# Antibody Fv variants against a MoaD/ThiS family protein

The binder covers a strand face, neighbouring helices and loops, and the C-terminal tail of a MoaD/ThiS family protein from Actinomycetes. The heavy chain lies mainly over the strands, the light chain meets the helices, and both touch the tail.

Target: MPHLIVPGSWHNVTSGKVRSELPAANLRELLDTFVRSHPEAGYRLYSPAGELLPYHLFLVDGEQVPRTTPADDVELAPGSRVEIIAPLAGG

Starting Fv: VH: QVQLVQSGAEVKKPGASVKVSCKAFGYNFTRSVIHWVRQAPGQGLEWVGWIIIKINLTNYAQKFQGRVTMTRDTSISTAYMELSRLRSDDTAVYYCARGDIIDDFDMIWGQGTMVTVSS VL: DIQMTQSPSSVSASVGDRVTIACRASESIYDDLNWYQQRPGKAPQLLIYAANNLASGVPSRFSGSGSGTDFTLTINSLQPEDFATYYCQQGYGGSMTFGGGTKLEIK

Folding the sequences together gives this model.
């Protein structure tokens, strides 16, 4: 299963769980599955309309996912390591 | 132990540029986000921008867009902030601060670099 | 972008007192609010992250609360080493902004 690693500063919305193994074939599915387990993480990831917020960066196996690539199109392998980077910055 | 060591104080004239360095010790430097924050004498903290070292991605506060450049040299574990077209109100202590990509709440700060801009 | 308003700008208190410092965001930042302590002549240090989580090594007399737009830092049983300036900082809305600071003076 893919591994999802969230920022340690998300402690309140993850109940302290930084690392999860979740069934998913792509990035969008991974994030949706994570939010079902941690509903409060939804406010950090998605707009009220359900669109992925633009501030977060994703690394898949150490490589940046281009911000223009739809999350549905980011394929994940069974051992993929997905990291969310939430740098505190405006765009 | 882990620490950030910044370059020494600078005195500059209006219109000049300054480049401050921030050398990391005891870190996995490539897994760092380096923030730059300044503080004018007697004033509060002001964020200048950040650089994600691994991917060389920068983001600058709107106020500094077009005047600031953040770079790094991973071979010597050093980050840089260059501010151009200096004005007297750029006089401040400039701090670098490092967080790991994941343990981002565990920030380490440099000692600060005083930059004085006077005619 | 998001503005952070901090109050009061200064406070004078005695050892053993309870002190509260308020921070207000111009729009909801959920719980993405940090508190920093800066002692005179020193770099800032993280005190509280994600509104209410103590950073490593921070004494339990410090606590943070709030969500959305209104946040507070509370110091129970003020100690002499707590003389410092305190800053709130938001990290949600695509920019990192600090409050104006609160200078805590110990009588």
């Amino acid at each position: 299963m893919p591994h999802l690693i969230v920022p340690g500063s998300w402690h309140n919305v993850t109940s302290g769980k930084v690392r999860s193994e979740l069934p998913a074939a792509n990035l969008r599915e991974l994030l949706d599955t994570f939010v079902r387990s941690h509903p409060e993480a939804g406010y950090r990831l998605y707009s009220p309309a359900g669109e992925l917020l633009p501030y977060h960066l994703f690394l898949v196996d150490g490589e940046q996912v281009p911000r223009t690539t739809p999350a549905d199109d980011v394929e994940l392998a069974p051992g993929s390591r997905v990291e969310i980077i939430a740098p505190l910055a405006g765009g | 132990q882990v620490q950030l060591v910044q370059s020494g104080a600078e005195v500059k004239k209006p219109g000049a540029s300054v480049k401050v360095s921030c050398k990391a010790f005891g870190y996995n430097f490539t897994r760092s986000v380096i923030h730059w924050v300044r503080q004018a004498p007697g004033q509060g903290l002001e964020w200048v921008g950040w650089i994600i070292i691994k991917i060389n991605l920068t983001n600058y506060a709107q106020k500094f867009q077009g005047r600031v450049t953040m770079t790094r040299d991973t071979s010597i574990s050093t980050a840089y902030m260059e501010l151009s077209r200096l004005r007297s109100d750029d006089t401040a202590v400039y701090y670098c601060a490092r967080g790991d990509i994941i343990d981002d709440f565990d920030m380490i700060w440099g000692q600060g670099t005083m930059v004085t801009v006077s005619s | 972008d998001i503005q952070m308003t901090q109050s009061p700008s200064s406070v004078s208190a005695s050892v053993g007192d309870r002190v509260t410092i308020a921070c207000r965001a111009s729009e909801s930042i959920y719980d993405d609010l940090n508190w920093y302590q800066q002692r005179p002549g020193k770099a800032p240090q993280l005190l509280i992250y994600a509104a209410n989580n103590l950073a490593s090594g921070v004494p339990s007399r410090f606590s943070g609360s709030g969500s959305g737009t209104d946040f507070t830092l509370t110091i129970n049983s003020l100690q002499p080493e707590d003389f410092a300036t305190y800053y709130c900082q938001q990290g949600y809305g695509g920019s990192m902004t600090f409050g104006g600071g609160t200078k805590l003076e110990i009588k």

All structures and effects on binding here are computed predictions, not laboratory measurements. Numbering is sequential along each chain. Each trial modifies the template, meaning the best design so far, and its replacements are carried forward only where stated.

Trial 1. Heavy-chain I101F and D104F and light-chain G94L replace residues touching target I85, S9 and the G90–G91 backbone, respectively. I read the prediction as a loss for binding. No reliable pose emerges, so crowding by the larger side chains is only a guess.

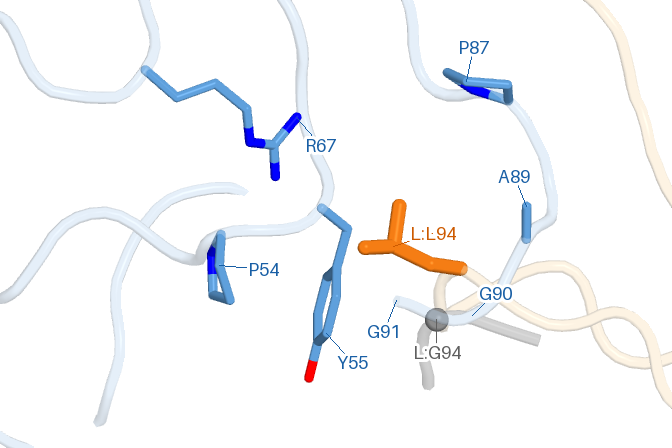
Light-chain G94L overlaid on the earlier pose near target Y55, G90 and G91, with the old side chain gray, the new orange and target residues blue. Dashes in these pictures mark polar contacts in a single prediction; only those that persist from model to model count as bonds in the text.

Trial 2. Heavy-chain I52W changes a contact with target P87, while light-chain A50L and G94L change residues whose backbones hydrogen-bond to target N12 and the tail. Relative to the template, this variant is predicted to bind far worse. Its placement is uncertain, though added bulk is a plausible cause.

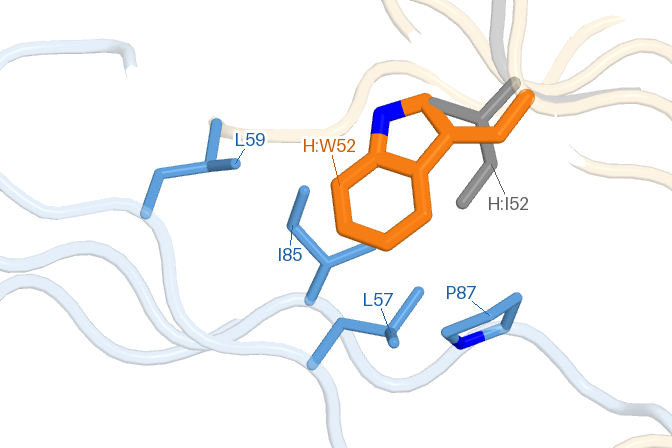
Heavy-chain I52W overlaid on the earlier pose near target I85 and P87.

Trial 3. Heavy-chain D104S shortens a hydrogen-bond partner of target S9, and light-chain Y30L removes a ring resting against target Y43. In the model, the pair makes the binder far less sticky. Without a dependable pose, the loss cannot be traced to either contact.

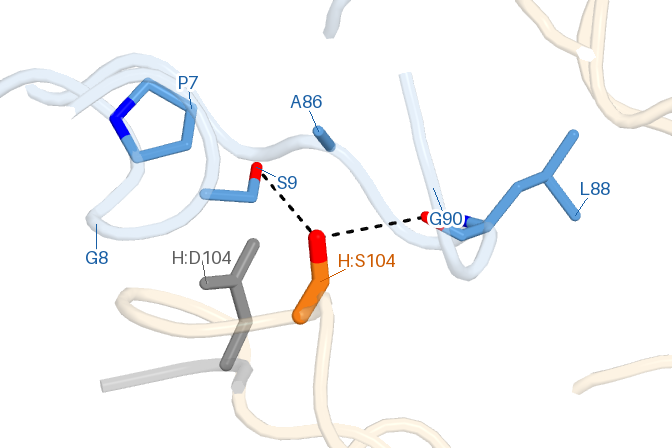
Heavy-chain D104S near target G8 and S9.

Trial 4. In CDR-L3, light-chain G93A and S95K replace residues that graze target Y55 and the tail, respectively. Set against the template, predicted binding is indistinguishable. The alanine rests on target Y55 and the lysine finds no lasting partner, suggesting that neither contributes much.

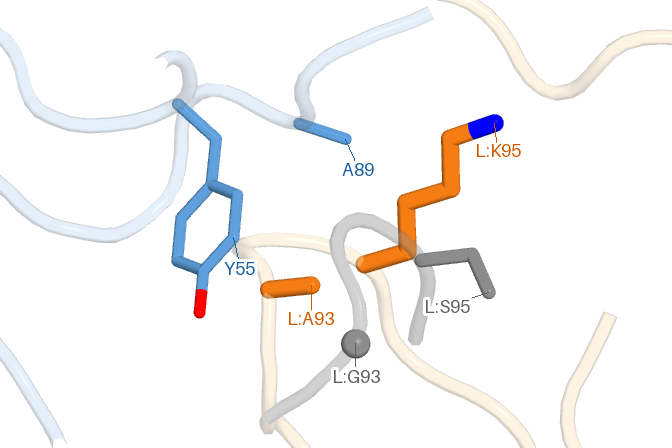
Light-chain G93A and S95K near target Y55 and A89, with the old binder overlaid on the new pose.

Trial 5. Heavy-chain F105D replaces a ring lying on target G8, while light-chain G94A and S95Q alter residues along the tail. I take the computed result as a loss for binding. The pose is unresolved, but burying a charge in place of phenylalanine could be costly.

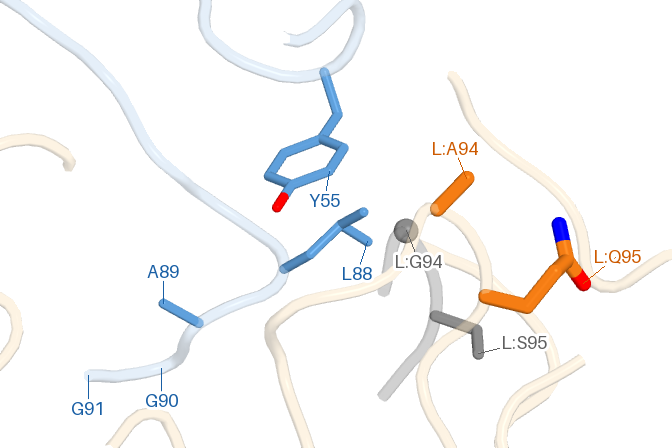
Light-chain G94A and S95Q near target Y55 and L88–G91.

Trial 6. Heavy-chain L57I alters a contact with the target's own L57, and light-chain G94V replaces the glycine bonded to the tail. The variant is expected to bind about as well as the template. The isoleucine now meets target Q64 and the valine target Y55, so the glycine appears dispensable.

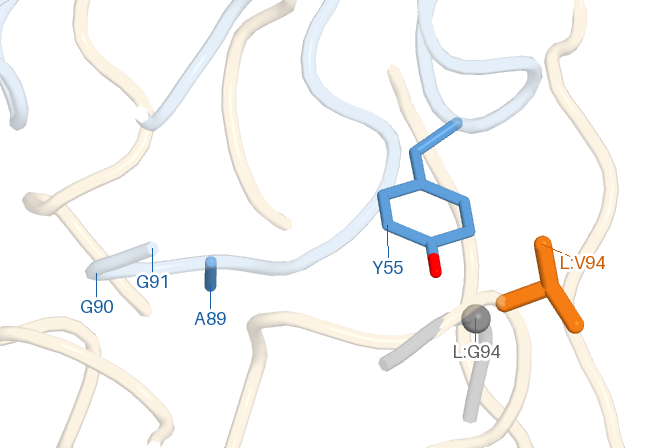
Light-chain G94V near target Y55, G90 and G91.

Trial 7. Heavy-chain G99T changes a CDR-H3 residue with no stable target contact, and light-chain G94E changes the tail-bonded glycine. Together they make the modelled binder stickier, and this becomes the template. The glutamate lies against target Y55, while heavy-chain V33 and D104 gain packing on target P87 and S9. The threonine still has no partner but may shape its loop; neither replacement is tested alone.

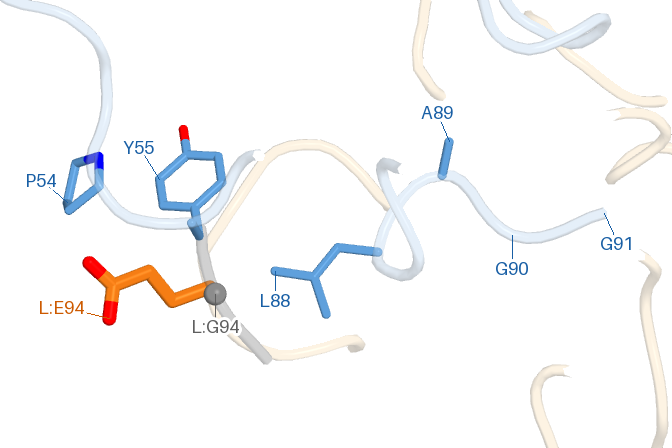
Light-chain G94E near target P54, Y55 and the tail.

Trial 8. Heavy-chain W50A removes a ring from target P87 and L88, and heavy-chain K54L alters a contact with target L59. Light-chain D31L replaces a polar partner of target N12 and R44. Predicted binding matches the template's. The leucines lie against target L59 and N12, and heavy-chain I52 and N59 reach target L88, perhaps offsetting the lost ring and salt bridge.

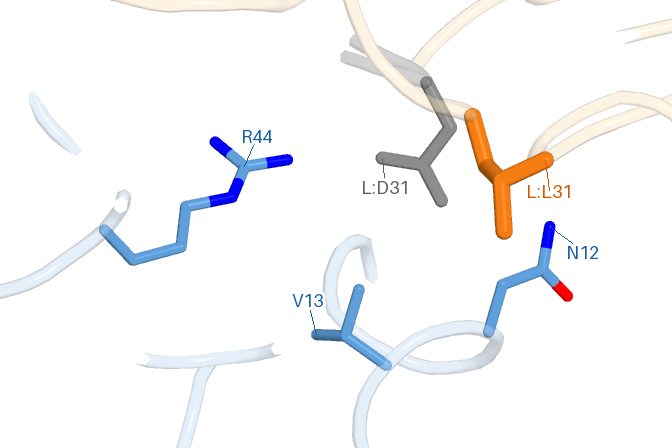
Light-chain D31L near target N12 and R44.

Trial 9. Heavy-chain K54H replaces the lysine on target L59, and light-chain Y92V a ring brushing target Y43 and Y55. As I see it, this is a predicted loss. The histidine only skims target L59 and G62 and the valine loses touch, so thinner packing may be responsible.

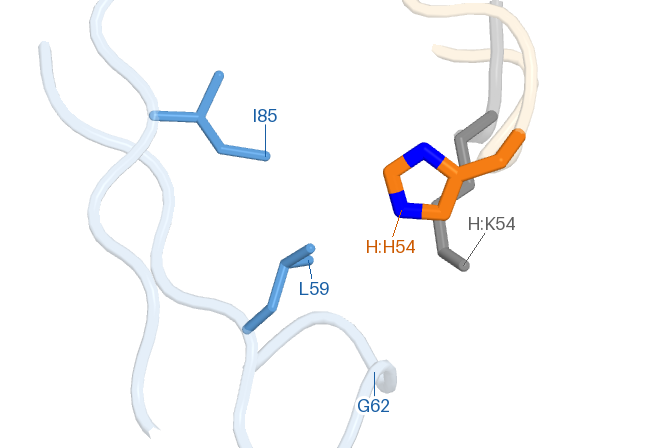
Heavy-chain K54H near target L59 and G62.

Trial 10. Light-chain Y49R changes a framework ring against target S9, and light-chain G91A a glycine at the edge of the tail. Relative to the template, binding is predicted to be worse. The contacts change little and do not explain why: arginine still meets target S9, and alanine still grazes the tail.

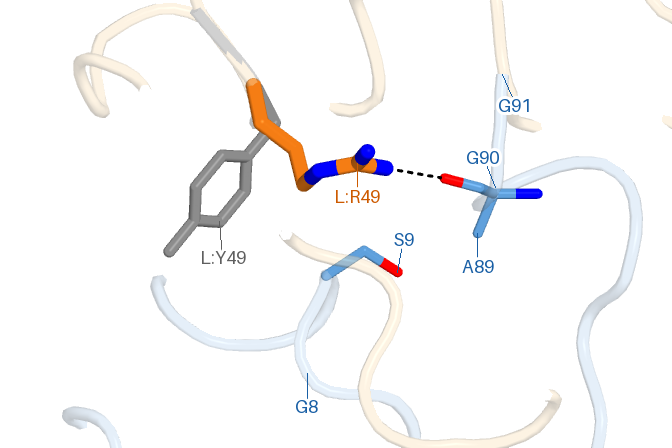
Light-chain Y49R near target G8, S9 and the tail.

Trial 11. Heavy-chain I55L and light-chain Y30R and N53Q replace partners of target Q64, Y43 and N12, respectively. The modelled binder is neither more nor less sticky. Leucine also reaches target L59, while arginine and glutamine hydrogen-bond to the target's Y43 backbone and H11. Losses elsewhere, including the salt bridge from light-chain D32 to target R44, may cancel these gains.

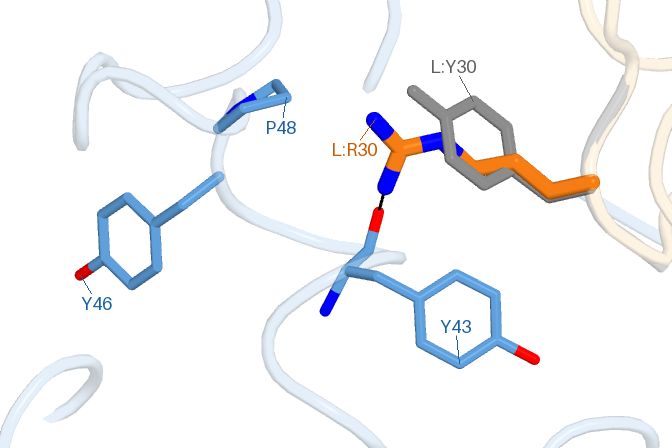
Light-chain Y30R near target Y43, with the old binder overlaid on the new pose.

Trial 12. Heavy-chain F105T replaces the ring on target G8, alongside light-chain G91A beside the tail. Computed binding is indistinguishable from the template's. Threonine touches target G8 and S9 while alanine remains marginal, suggesting that this loop contact does not need an aromatic ring.

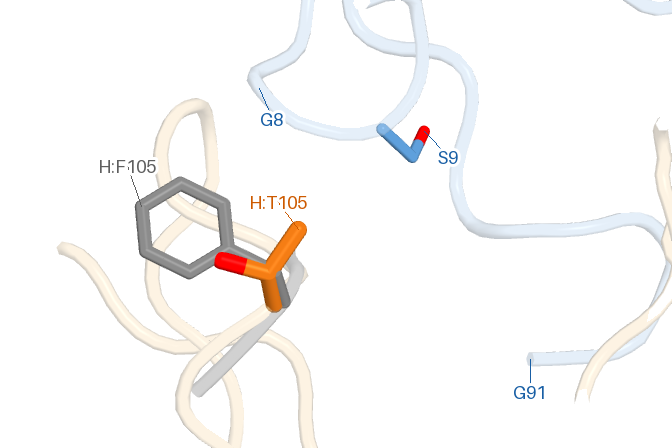
Heavy-chain F105T near target G8, S9 and G91.

Trial 13. Heavy-chain V33I and I52V resize residues on target P87, and heavy-chain I102Y replaces one that touches target I5 and E83 and bonds to the G8 backbone. I read this as a predicted gain, and it becomes the template. Both aliphatic residues stay on target P87. Tyrosine keeps the backbone bond and hydrogen-bonds to target R81 and E83, although some light-chain bonds to target N12 and R44 disappear. Either the new polar contacts or a better fit around the proline could account for the gain.

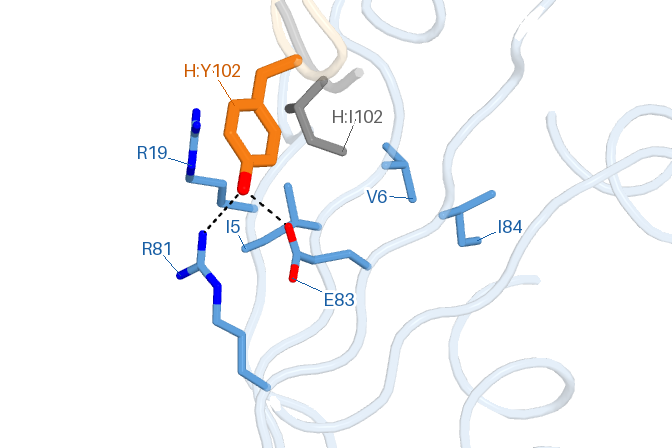
Heavy-chain I102Y near target I5, R81 and E83.

Trial 14. Heavy-chain D104E and F105S alter residues holding target G8 and S9, and light-chain G93F enlarges one grazing target Y55 and L88. The model makes this binder far less sticky. Phenylalanine meets target Y55, but serine loses contact, and glutamate keeps a bond to target S9 while giving up those to the loop backbone. A looser hold on that loop is the likely cause.

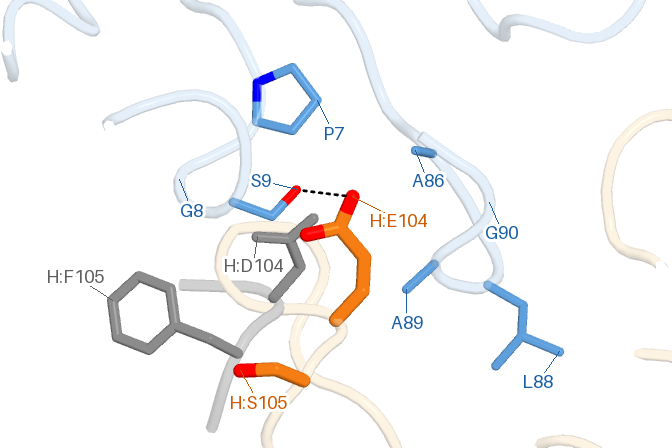
Heavy-chain D104E and F105S near target P7, G8 and S9.

Trial 15. Heavy-chain W50V and I55Y replace residues on target P87 and on L59 and Q64, while light-chain Y92V replaces one now on target L53. Set against the template, predicted binding is inferior. The pose shifts: heavy-chain V50 loses contact, the new tyrosine bonds to target E83, and light-chain V92 meets target Y55. Heavy-chain K54 and L57 also lose strand contacts, which may outweigh the additions.

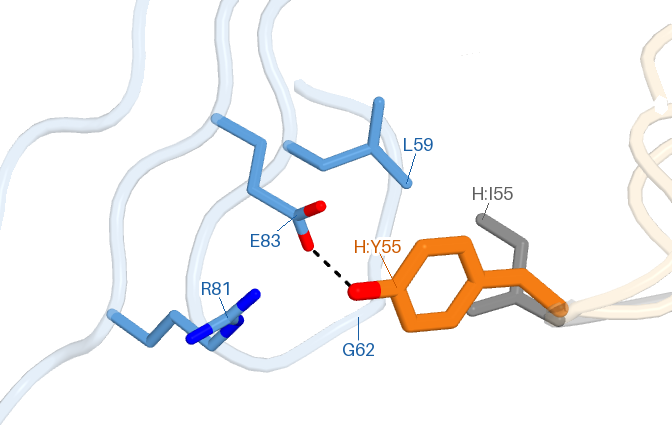
Heavy-chain I55Y near target L59, G62 and E83, with the old binder overlaid on the new pose.

Trial 16. Heavy-chain Y102I removes the tyrosine bonded to target R81 and E83, and heavy-chain F105T the ring on target G8 and S9. This variant is predicted to bind far better and becomes the template. Isoleucine lies against target I5 and E83, threonine touches target S9, and heavy-chain R31 forms a salt bridge with target E83 despite nearby R81. Since F105T was part of a neutral pair in trial 12, any benefit from it probably depends on the accompanying residues.

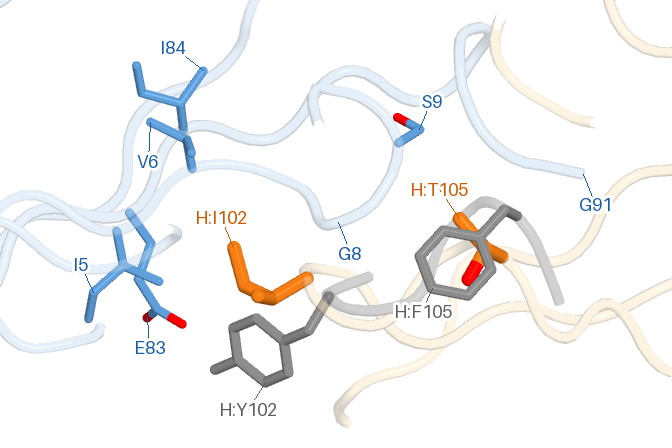
Heavy-chain Y102I and F105T near target I5, G8, S9 and E83.

The best design is that of trial 16, predicted to bind far better than the start. It carries heavy-chain V33I, I52V, G99T and F105T and light-chain G94E.

Final Fv: VH: QVQLVQSGAEVKKPGASVKVSCKAFGYNFTRSIIHWVRQAPGQGLEWVGWIVIKINLTNYAQKFQGRVTMTRDTSISTAYMELSRLRSDDTAVYYCARTDIIDDTDMIWGQGTMVTVSS VL: DIQMTQSPSSVSASVGDRVTIACRASESIYDDLNWYQQRPGKAPQLLIYAANNLASGVPSRFSGSGSGTDFTLTINSLQPEDFATYYCQQGYGESMTFGGGTKLEIK

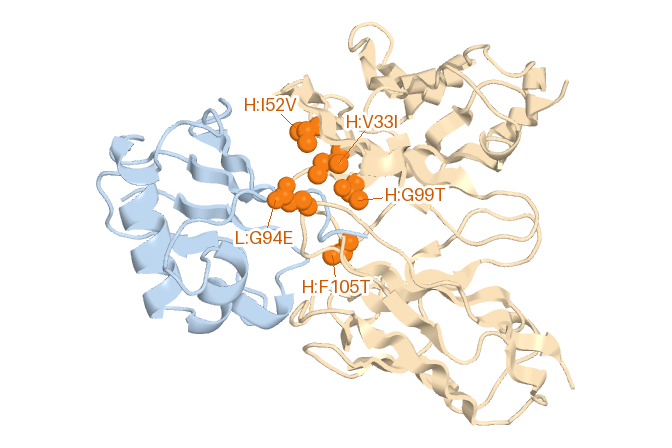
The final complex, with the target pale blue, the binder pale orange and side chains that differ from the start as orange spheres.

The predictions favor a CDR-H3 fitted closely to the target's G8–S9 loop and adjacent strands. That means aliphatic heavy-chain I101 and I102 on target I85 and I5, the short carboxylate of heavy-chain D104 against the loop backbone, and threonine, or alternatively phenylalanine, at heavy-chain 105. Hydrophobic heavy-chain I33, W47 and W50 and light-chain M96 cover target P87 and L88. Light-chain aspartates and asparagines meet target R44 and N12, though individual bonds there appear expendable, and light-chain 94 accommodates glutamate or valine against target Y55.

The predictions discourage replacing heavy-chain D104, since every variant doing so fares worse. Aspartate or serine at heavy-chain 105, leucine at light-chain 94 and valine at light-chain 92 also occur only in poorer variants. All came with other replacements, so these cautions remain inferences.